Researcher: The target is a bacterial putative pre-16S rRNA nuclease: MSILSIDFGERRIGLAVSDPFETMALPLPPLERTNRVEDARRIAQTARDRGIRELVMGLPLTLQGERGPAAQKTEAFAELLRAALPEGEIHFVDERMTTAQASKVLIAADLSRKRRKQVIDGMAAALILDTYLARRKRP

The starting minibinder is: MREEEIIRRLLKLFRKALEEAEKGTISFDDTWEIISDWYFAFYGKKFDEDNPESVIEFLKELIEILEELLEALEKQ

Co-folded model of the target and the binder:
Amino acid sequence: MSILSIDFGERRIGLAVSDPFETMALPLPPLERTNRVEDARRIAQTARDRGIRELVMGLPLTLQGERGPAAQKTEAFAELLRAALPEGEIHFVDERMTTAQASKVLIAADLSRKRRKQVIDGMAAALILDTYLARRKRP
Amino acid sequence: MREEEIIRRLLKLFRKALEEAEKGTISFDDTWEIISDWYFAFYGKKFDEDNPESVIEFLKELIEILEELLEALEKQ
Repeated sequence: MSILSIDFGERRIGLAVSDPFETMALPLPPLERTNRVEDARRIAQTARDRGIRELVMGLPLTLQGERGPAAQKTEAFAELLRAALPEGEIHFVDERMTTAQASKVLIAADLSRKRRKQVIDGMAAALILDTYLARRKRP
Repeated sequence: MREEEIIRRLLKLFRKALEEAEKGTISFDDTWEIISDWYFAFYGKKFDEDNPESVIEFLKELIEILEELLEALEKQ
């Protein structure tokens, strides 16, 4: 059964999906944000189209582990996702446990094209998902 | 690095998909569903499944982007 990861951002939402055996994370094209209710509905439809019931979101905590504005927006969006996909389970990955955000900043400083930025956003979601998959393998 | 490992796995998958498209032996498995989603994101339309050549140029561009990302990460 595949898992969908969501990297909620200000301009785009990064997406990734696992293979059916949950062994690797594969980046999907990001979703360009419009409004949060519609964005949640579109992500819910993506999950339904793929038969996905397990969702993972990156939680951008501060370095001190506090829920800053970015984390609060992510949690608010998760509530919209729960409403749009009541059959789905949403799990969080602490983004301090990944390099996804640092990699996006470093790579984005060198890129100028929309298509490269889309790949970067998909890669960030894939790193979140890869971290979640590694955590699940622990006894 | 974990990022580099993910990119290398993707390159392996997409290079295999490119070979399938060039030989006309596309399997249309789960990997191809993801490729179709990326094609739609790049071009705003679905690729023509009856003409696999329509996807070859896209795959070459996607592979090039991933190779550039991998090179940039390796220099850091």

Where do they meet?

Modeller: The binder's three helices cover a greasy target surface that includes L26, P27, L28, P29, V119 and M123, bordered by the charged R50, R115, R116 and D130. All structures and binding effects here are computed predictions, not measurements.

Researcher: The binder's E61 and E68, in helix 3, form salt bridges with target R115 and R116. Should I worry about E61→K + E68→S?

Modeller: Yes, binding is predicted to worsen sharply, with no reliable pose. Removing both acids and putting a positive charge near the arginines is the likely cause.

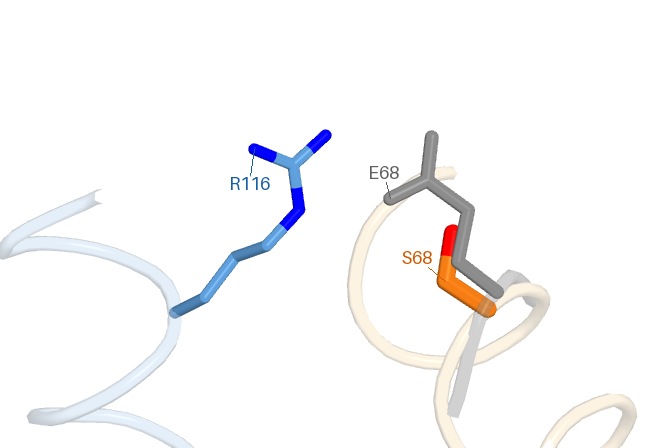
E68→S near target R116, overlaid on the earlier pose, with the old side chain gray, the new one orange and the target blue. The close-ups each come from a single predicted structure, whose polar contacts are dashed; only those that persist from model to model count as bonds in the text.

Researcher: L69, also in helix 3, rests against target I107 and I120. What does L69→F do?

Modeller: It leaves predicted binding about unchanged, so the leucine stays. F69 touches target V119 and I120, apparently trading one hydrophobic contact for another.

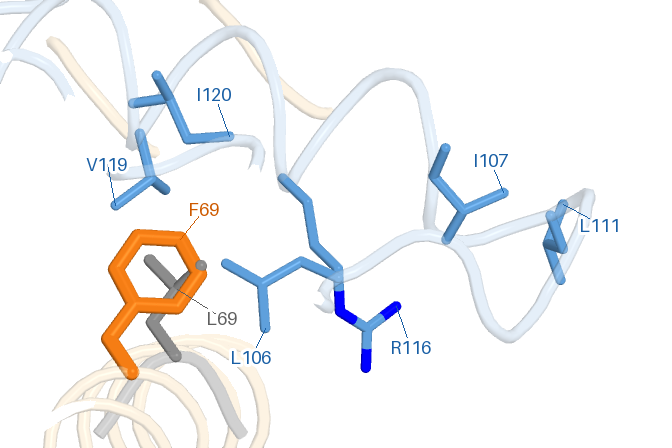
L69→F among target I107, V119 and I120.

Researcher: E3, in helix 1, hydrogen-bonds to target T99 and S103. W38, in helix 2, lies against target P27 through P30, Q118 and V119. Is E3→D + W38→F preferred?

Modeller: No, the starting design is predicted to bind far better, and the variant finds no convincing pose. Phenylalanine cannot make tryptophan's hydrogen bond to the target's P27 backbone, which may matter, though the shorter acid could contribute.

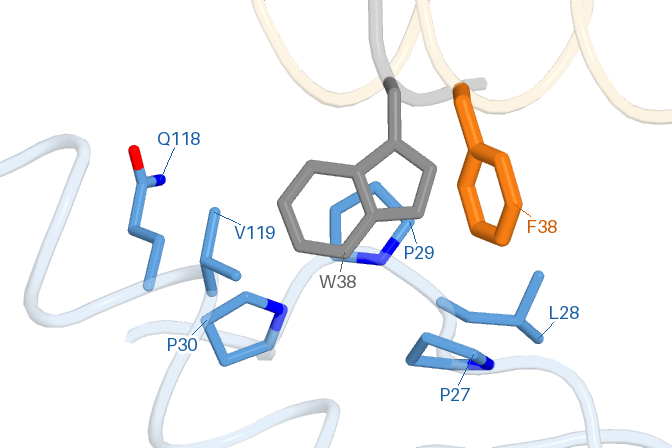
W38→F overlaid on the earlier pose, beside target P27 through P30.

Researcher: In helix 1, R9 touches target M24 and pairs with D130, while L10 meets L26 and P27. Could R9→W + L10→F wreck binding?

Modeller: Yes, the prediction is much worse, with no dependable pose. Two neighbouring rings may be too bulky here.

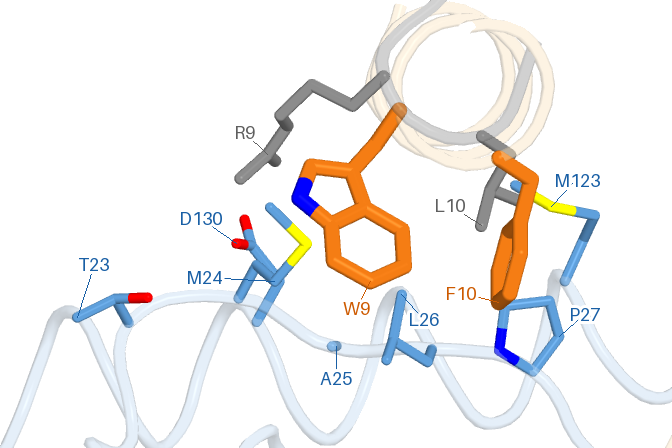
R9→W + L10→F overlaid on the earlier pose, near target M24, L26 and D130.

Researcher: Explain E3→P, given that E3 touches target L127 besides bonding to T99 and S103.

Modeller: Predicted binding hardly moves, and the mutation is not kept. P3 retains L127 but loses the hydrogen bonds, while the binder's M1 gains one to target D130. The glutamate's bonds seem dispensable.

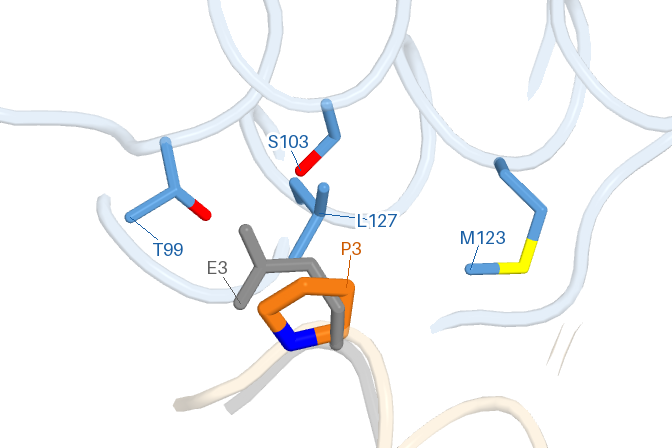
E3→P near target T99, S103 and L127.

Researcher: Would R9→M, at the residue touching target M24 and D130, be preferred?

Modeller: Yes, it is predicted to bind better and becomes the best design so far. M9 keeps M24 and gives up the salt bridge. An uncharged, flexible chain probably suits the target's methionine, and the binder's R2 still pairs with D130.

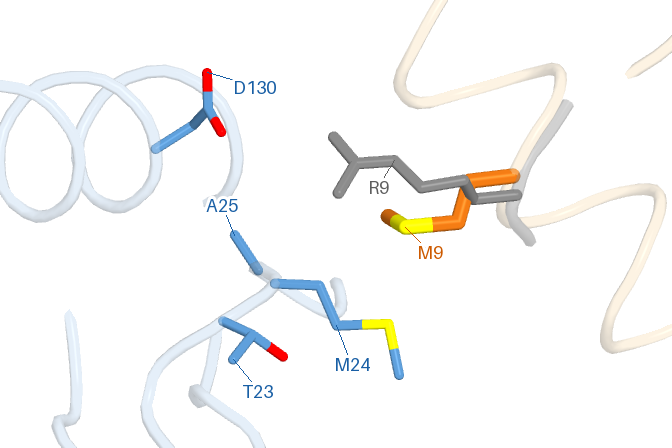
R9→M beside target M24 and D130.

Researcher: Now M9 touches target M24, and L10 touches P27. Is M9→R + L10→K a risk?

Modeller: Yes, predicted binding weakens. The pose shifts: R9 only grazes target T23, and K10 reaches M24, A25 and D130, which the binder's R2 loses. The lysine probably seeks polar partners instead of filling leucine's hydrophobic place.

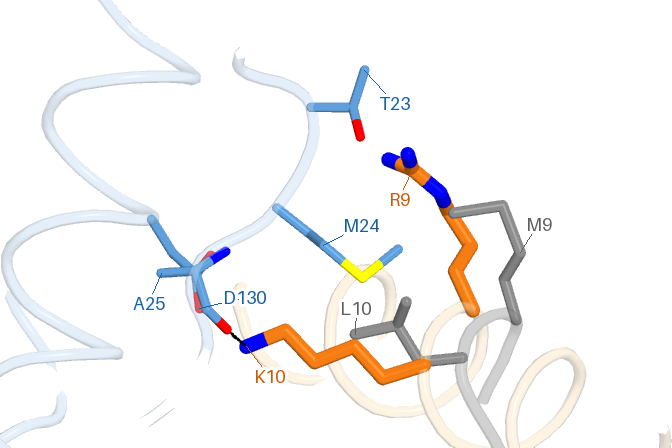
M9→R + L10→K near target M24, A25 and D130, with the old binder overlaid on the new pose.

Researcher: R2, in the opening loop, forms a salt bridge with target D130. What does R2→F do?

Modeller: It impairs predicted binding. F2 barely reaches D130, so the ring seems to give up the charge pairing without finding a surface to lie on.

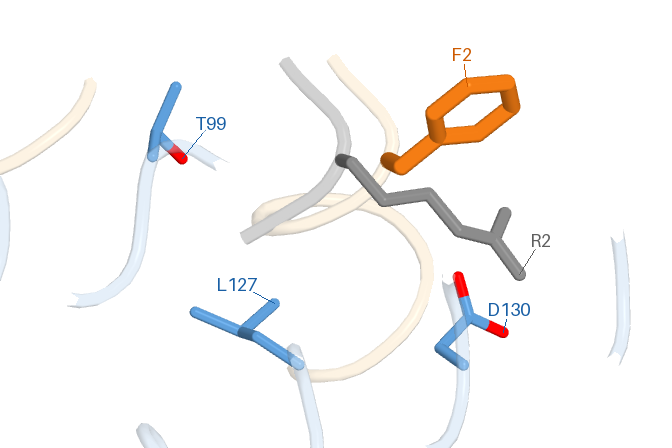
R2→F near target L127 and D130.

Researcher: E3 touches target L127, and I65 in helix 3 meets R115, R116 and V119. Does E3→H + I65→L beat the best design so far?

Modeller: No, it is predicted to bind far worse and has no trustworthy pose. Since position 3 tolerates proline, I suspect leucine's different branching at 65, but histidine is not cleared.

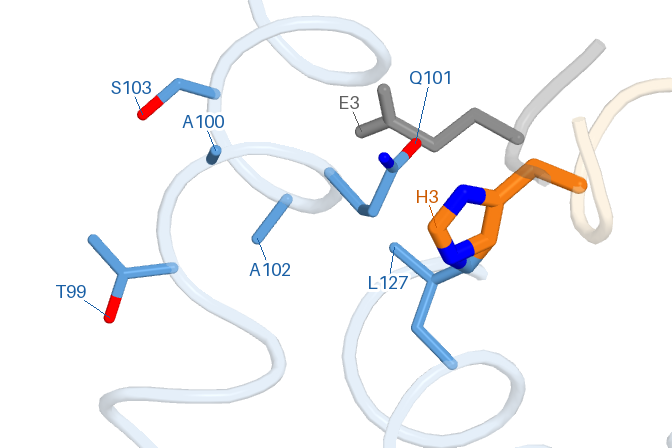
E3→H near target T99, S103 and L127.

Researcher: In helix 2, D30 only brushes target P20, and E33 only brushes R50. Should D30→F + E33→F worry me?

Modeller: No, it is predicted to enhance binding, and both mutations carry forward. F30 spreads over target S18, D19, P20 and L26, while F33 makes no lasting contact. The added packing at 30 is the likelier explanation, though neither mutation appears alone.

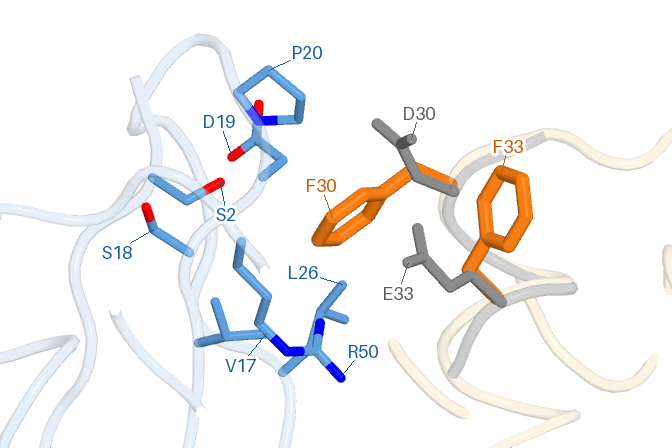
D30→F + E33→F near target S18, P20, L26 and R50.

Researcher: F42, in helix 2, lies against target R115 and hydrogen-bonds to it through the backbone. L69 now just grazes M123. Explain F42→I + L69→I.

Modeller: The pair lowers predicted binding. I69 reaches target I107 and V119, and I42 still touches R115 but without the hydrogen bond. Losing the flat ring against that arginine may be the cost.

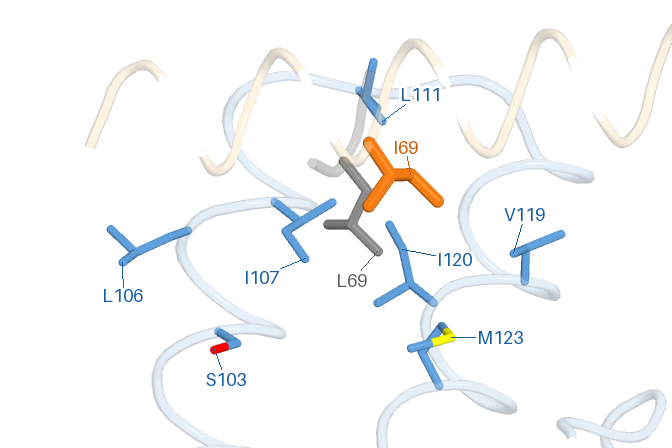
L69→I among target I107, V119 and M123.

Researcher: L10 meets target L26 and P27, E61 pairs with R115, I65 touches R115, R116 and V119, and L69 grazes M123. Would L10→K + E61→D + I65→A + L69→E be preferred?

Modeller: No, the best design so far is predicted to bind much better, and no credible pose emerges. Charges on greasy surfaces and shortened side chains could all contribute.

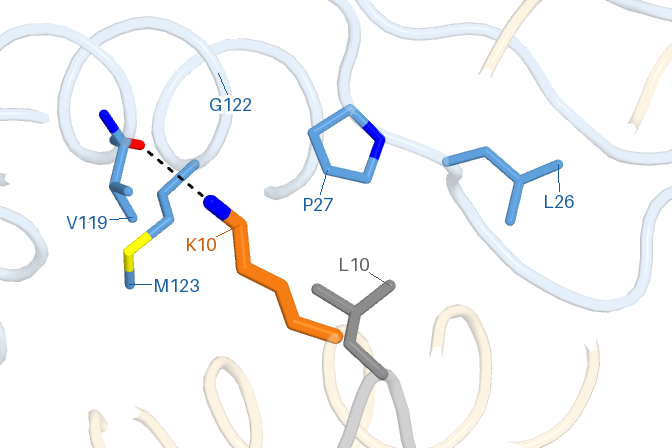
L10→K near target L26, P27 and M123.

Researcher: R2 pairs with target D130, E3 touches A100, Q101 and L127, W38 bonds to the P27 backbone, and L69 grazes M123. Might R2→P + E3→P + W38→Y + L69→I ruin binding?

Modeller: No, predicted binding improves, making this the best design so far. Y38 preserves the backbone bond, and I69 meets target R116, V119 and I120. P2 barely touches Q101, P3 rests on Q101 and V105, and the binder's E4 gains a salt bridge with target K104. These contacts may outweigh the lost D130 pairing, but no single mutation can take the credit.

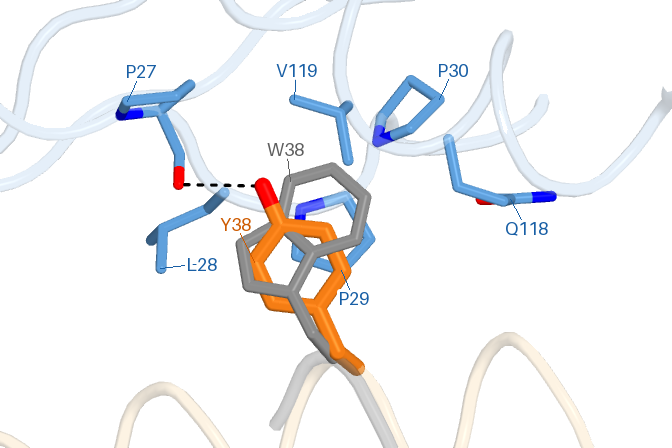
W38→Y beside target P27, L28, P29, Q118 and V119.

Researcher: I6 touches target P27, M123, A126 and L127, A41 touches P29, and Y43 grazes R115. The terminal Q76 bonds to the K104 backbone and meets I107. What does I6→V + A41→S + Y43→W + Q76→F do?

Modeller: It impairs predicted binding severely. V6 loses target A126 and L127, F76 loses the hydrogen bond, and W43 still only grazes R115. S41 gains bonds to Q118, which apparently cannot offset the rest.

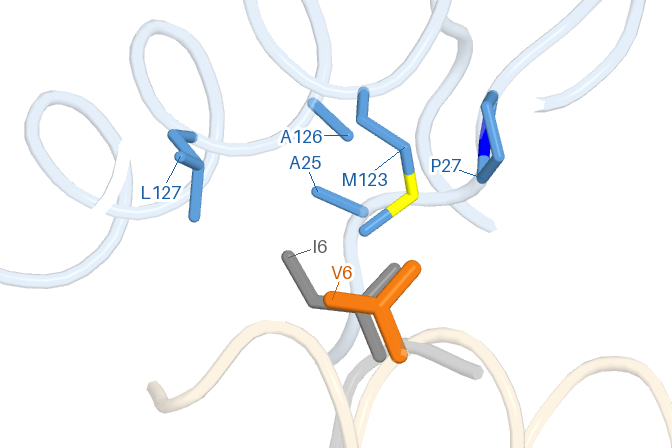
I6→V among target P27, M123, A126 and L127.

Researcher: A41, in helix 2, sits on target P29, and E68 pairs with R116. Is A41→V + E68→Q preferred?

Modeller: No, the best design so far is predicted to bind better. V41 adds contact with target Q118, but Q68 makes only a hydrogen bond to R116, and the binder's E4 loses K104. Neutralizing the acid is a plausible cause.

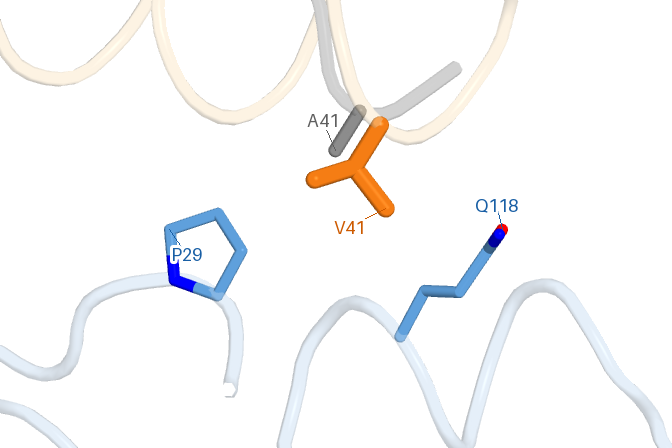
A41→V beside target P29 and Q118.

Researcher: K75, late in helix 3, has no consistent target contact. Is K75→A a concern?

Modeller: No, it seems to leave predicted binding alone, and it is not adopted. A75 makes no steady contact either, which probably explains the indifference.

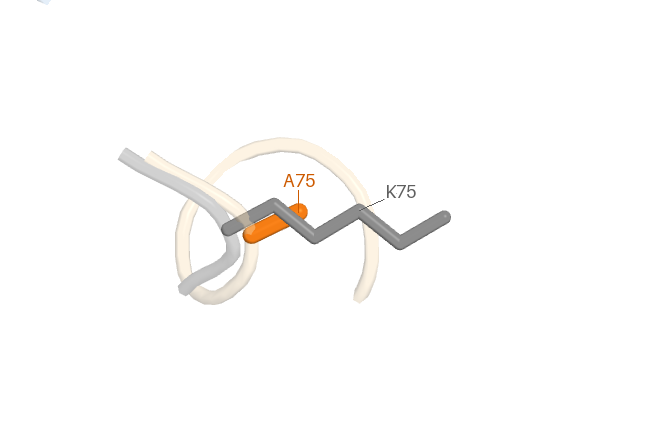
K75→A, with no target residue close enough to draw.

Researcher: D37, in helix 2, touches target P29 and forms a salt bridge with R50. Explain D37→K.

Modeller: Predicted binding falls steeply, leaving no reliable pose. This single mutation reverses the charge facing R50, probably turning attraction into repulsion.

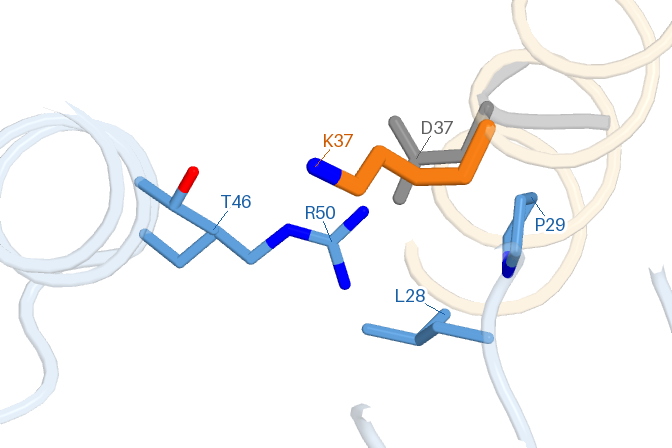
D37→K overlaid on the earlier pose, near target P29 and R50.

Researcher: In helix 1, E5 has no steady target contact, and L13 touches target L26. Would E5→R + L13→F be preferred?

Modeller: No, it is predicted to bind worse. R5 finds no partner and F13 still touches L26, so their own contacts don't explain it. Nearby, the binder's M1, P3 and E4 lose contacts, perhaps because the start of the helix is disturbed.

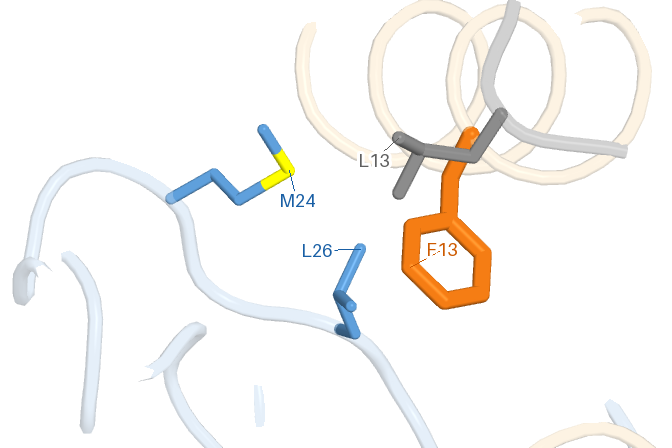
L13→F beside target M24 and L26.

Researcher: Which design comes out best overall?

Modeller: The one carrying R2→P + E3→P + R9→M + D30→F + E33→F + W38→Y + L69→I. It has a confidently modelled interface and is predicted to bind far better than the start: MPPEEIIRMLLKLFRKALEEAEKGTISFDFTWFIISDYYFAFYGKKFDEDNPESVIEFLKELIEILEEILEALEKQ

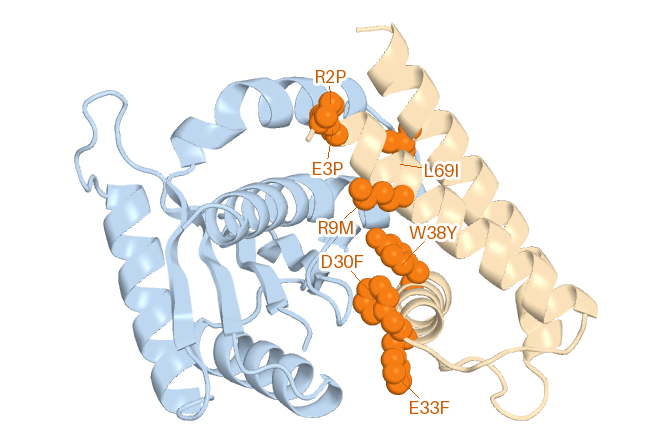
The final complex, with the target pale blue, the binder pale orange and the changed side chains as orange spheres.

Researcher: What does this target want from a binder?

Modeller: The predictions favor a hydrophobic centre flanked by acids. Binder I6, L10, F30 and I34 cover the surface formed by target V17, P20, L26, P27, L28 and M123, with methionine preferred to arginine at 9, beside M24. Position 38 appears to suit an aromatic that can donate a hydrogen bond to the target's P27 backbone. F42 and I65 lie against target R115, and position 69 accepts several hydrophobic shapes near V119 and I120.

Around the edge, the predictions favor binder D37 facing target R50, E61 facing R115 and E68 facing R116, with the clearest evidence for D37. Salt bridges to target D130 are not essential, and position 75 seems to matter little.

They argue against reversing or neutralizing those three acids, putting a charge at 10, or placing phenylalanine at 2. Paired rings at 9 and 10 and smaller side chains at 6 or 65 also look risky, though that evidence comes only from combined mutations.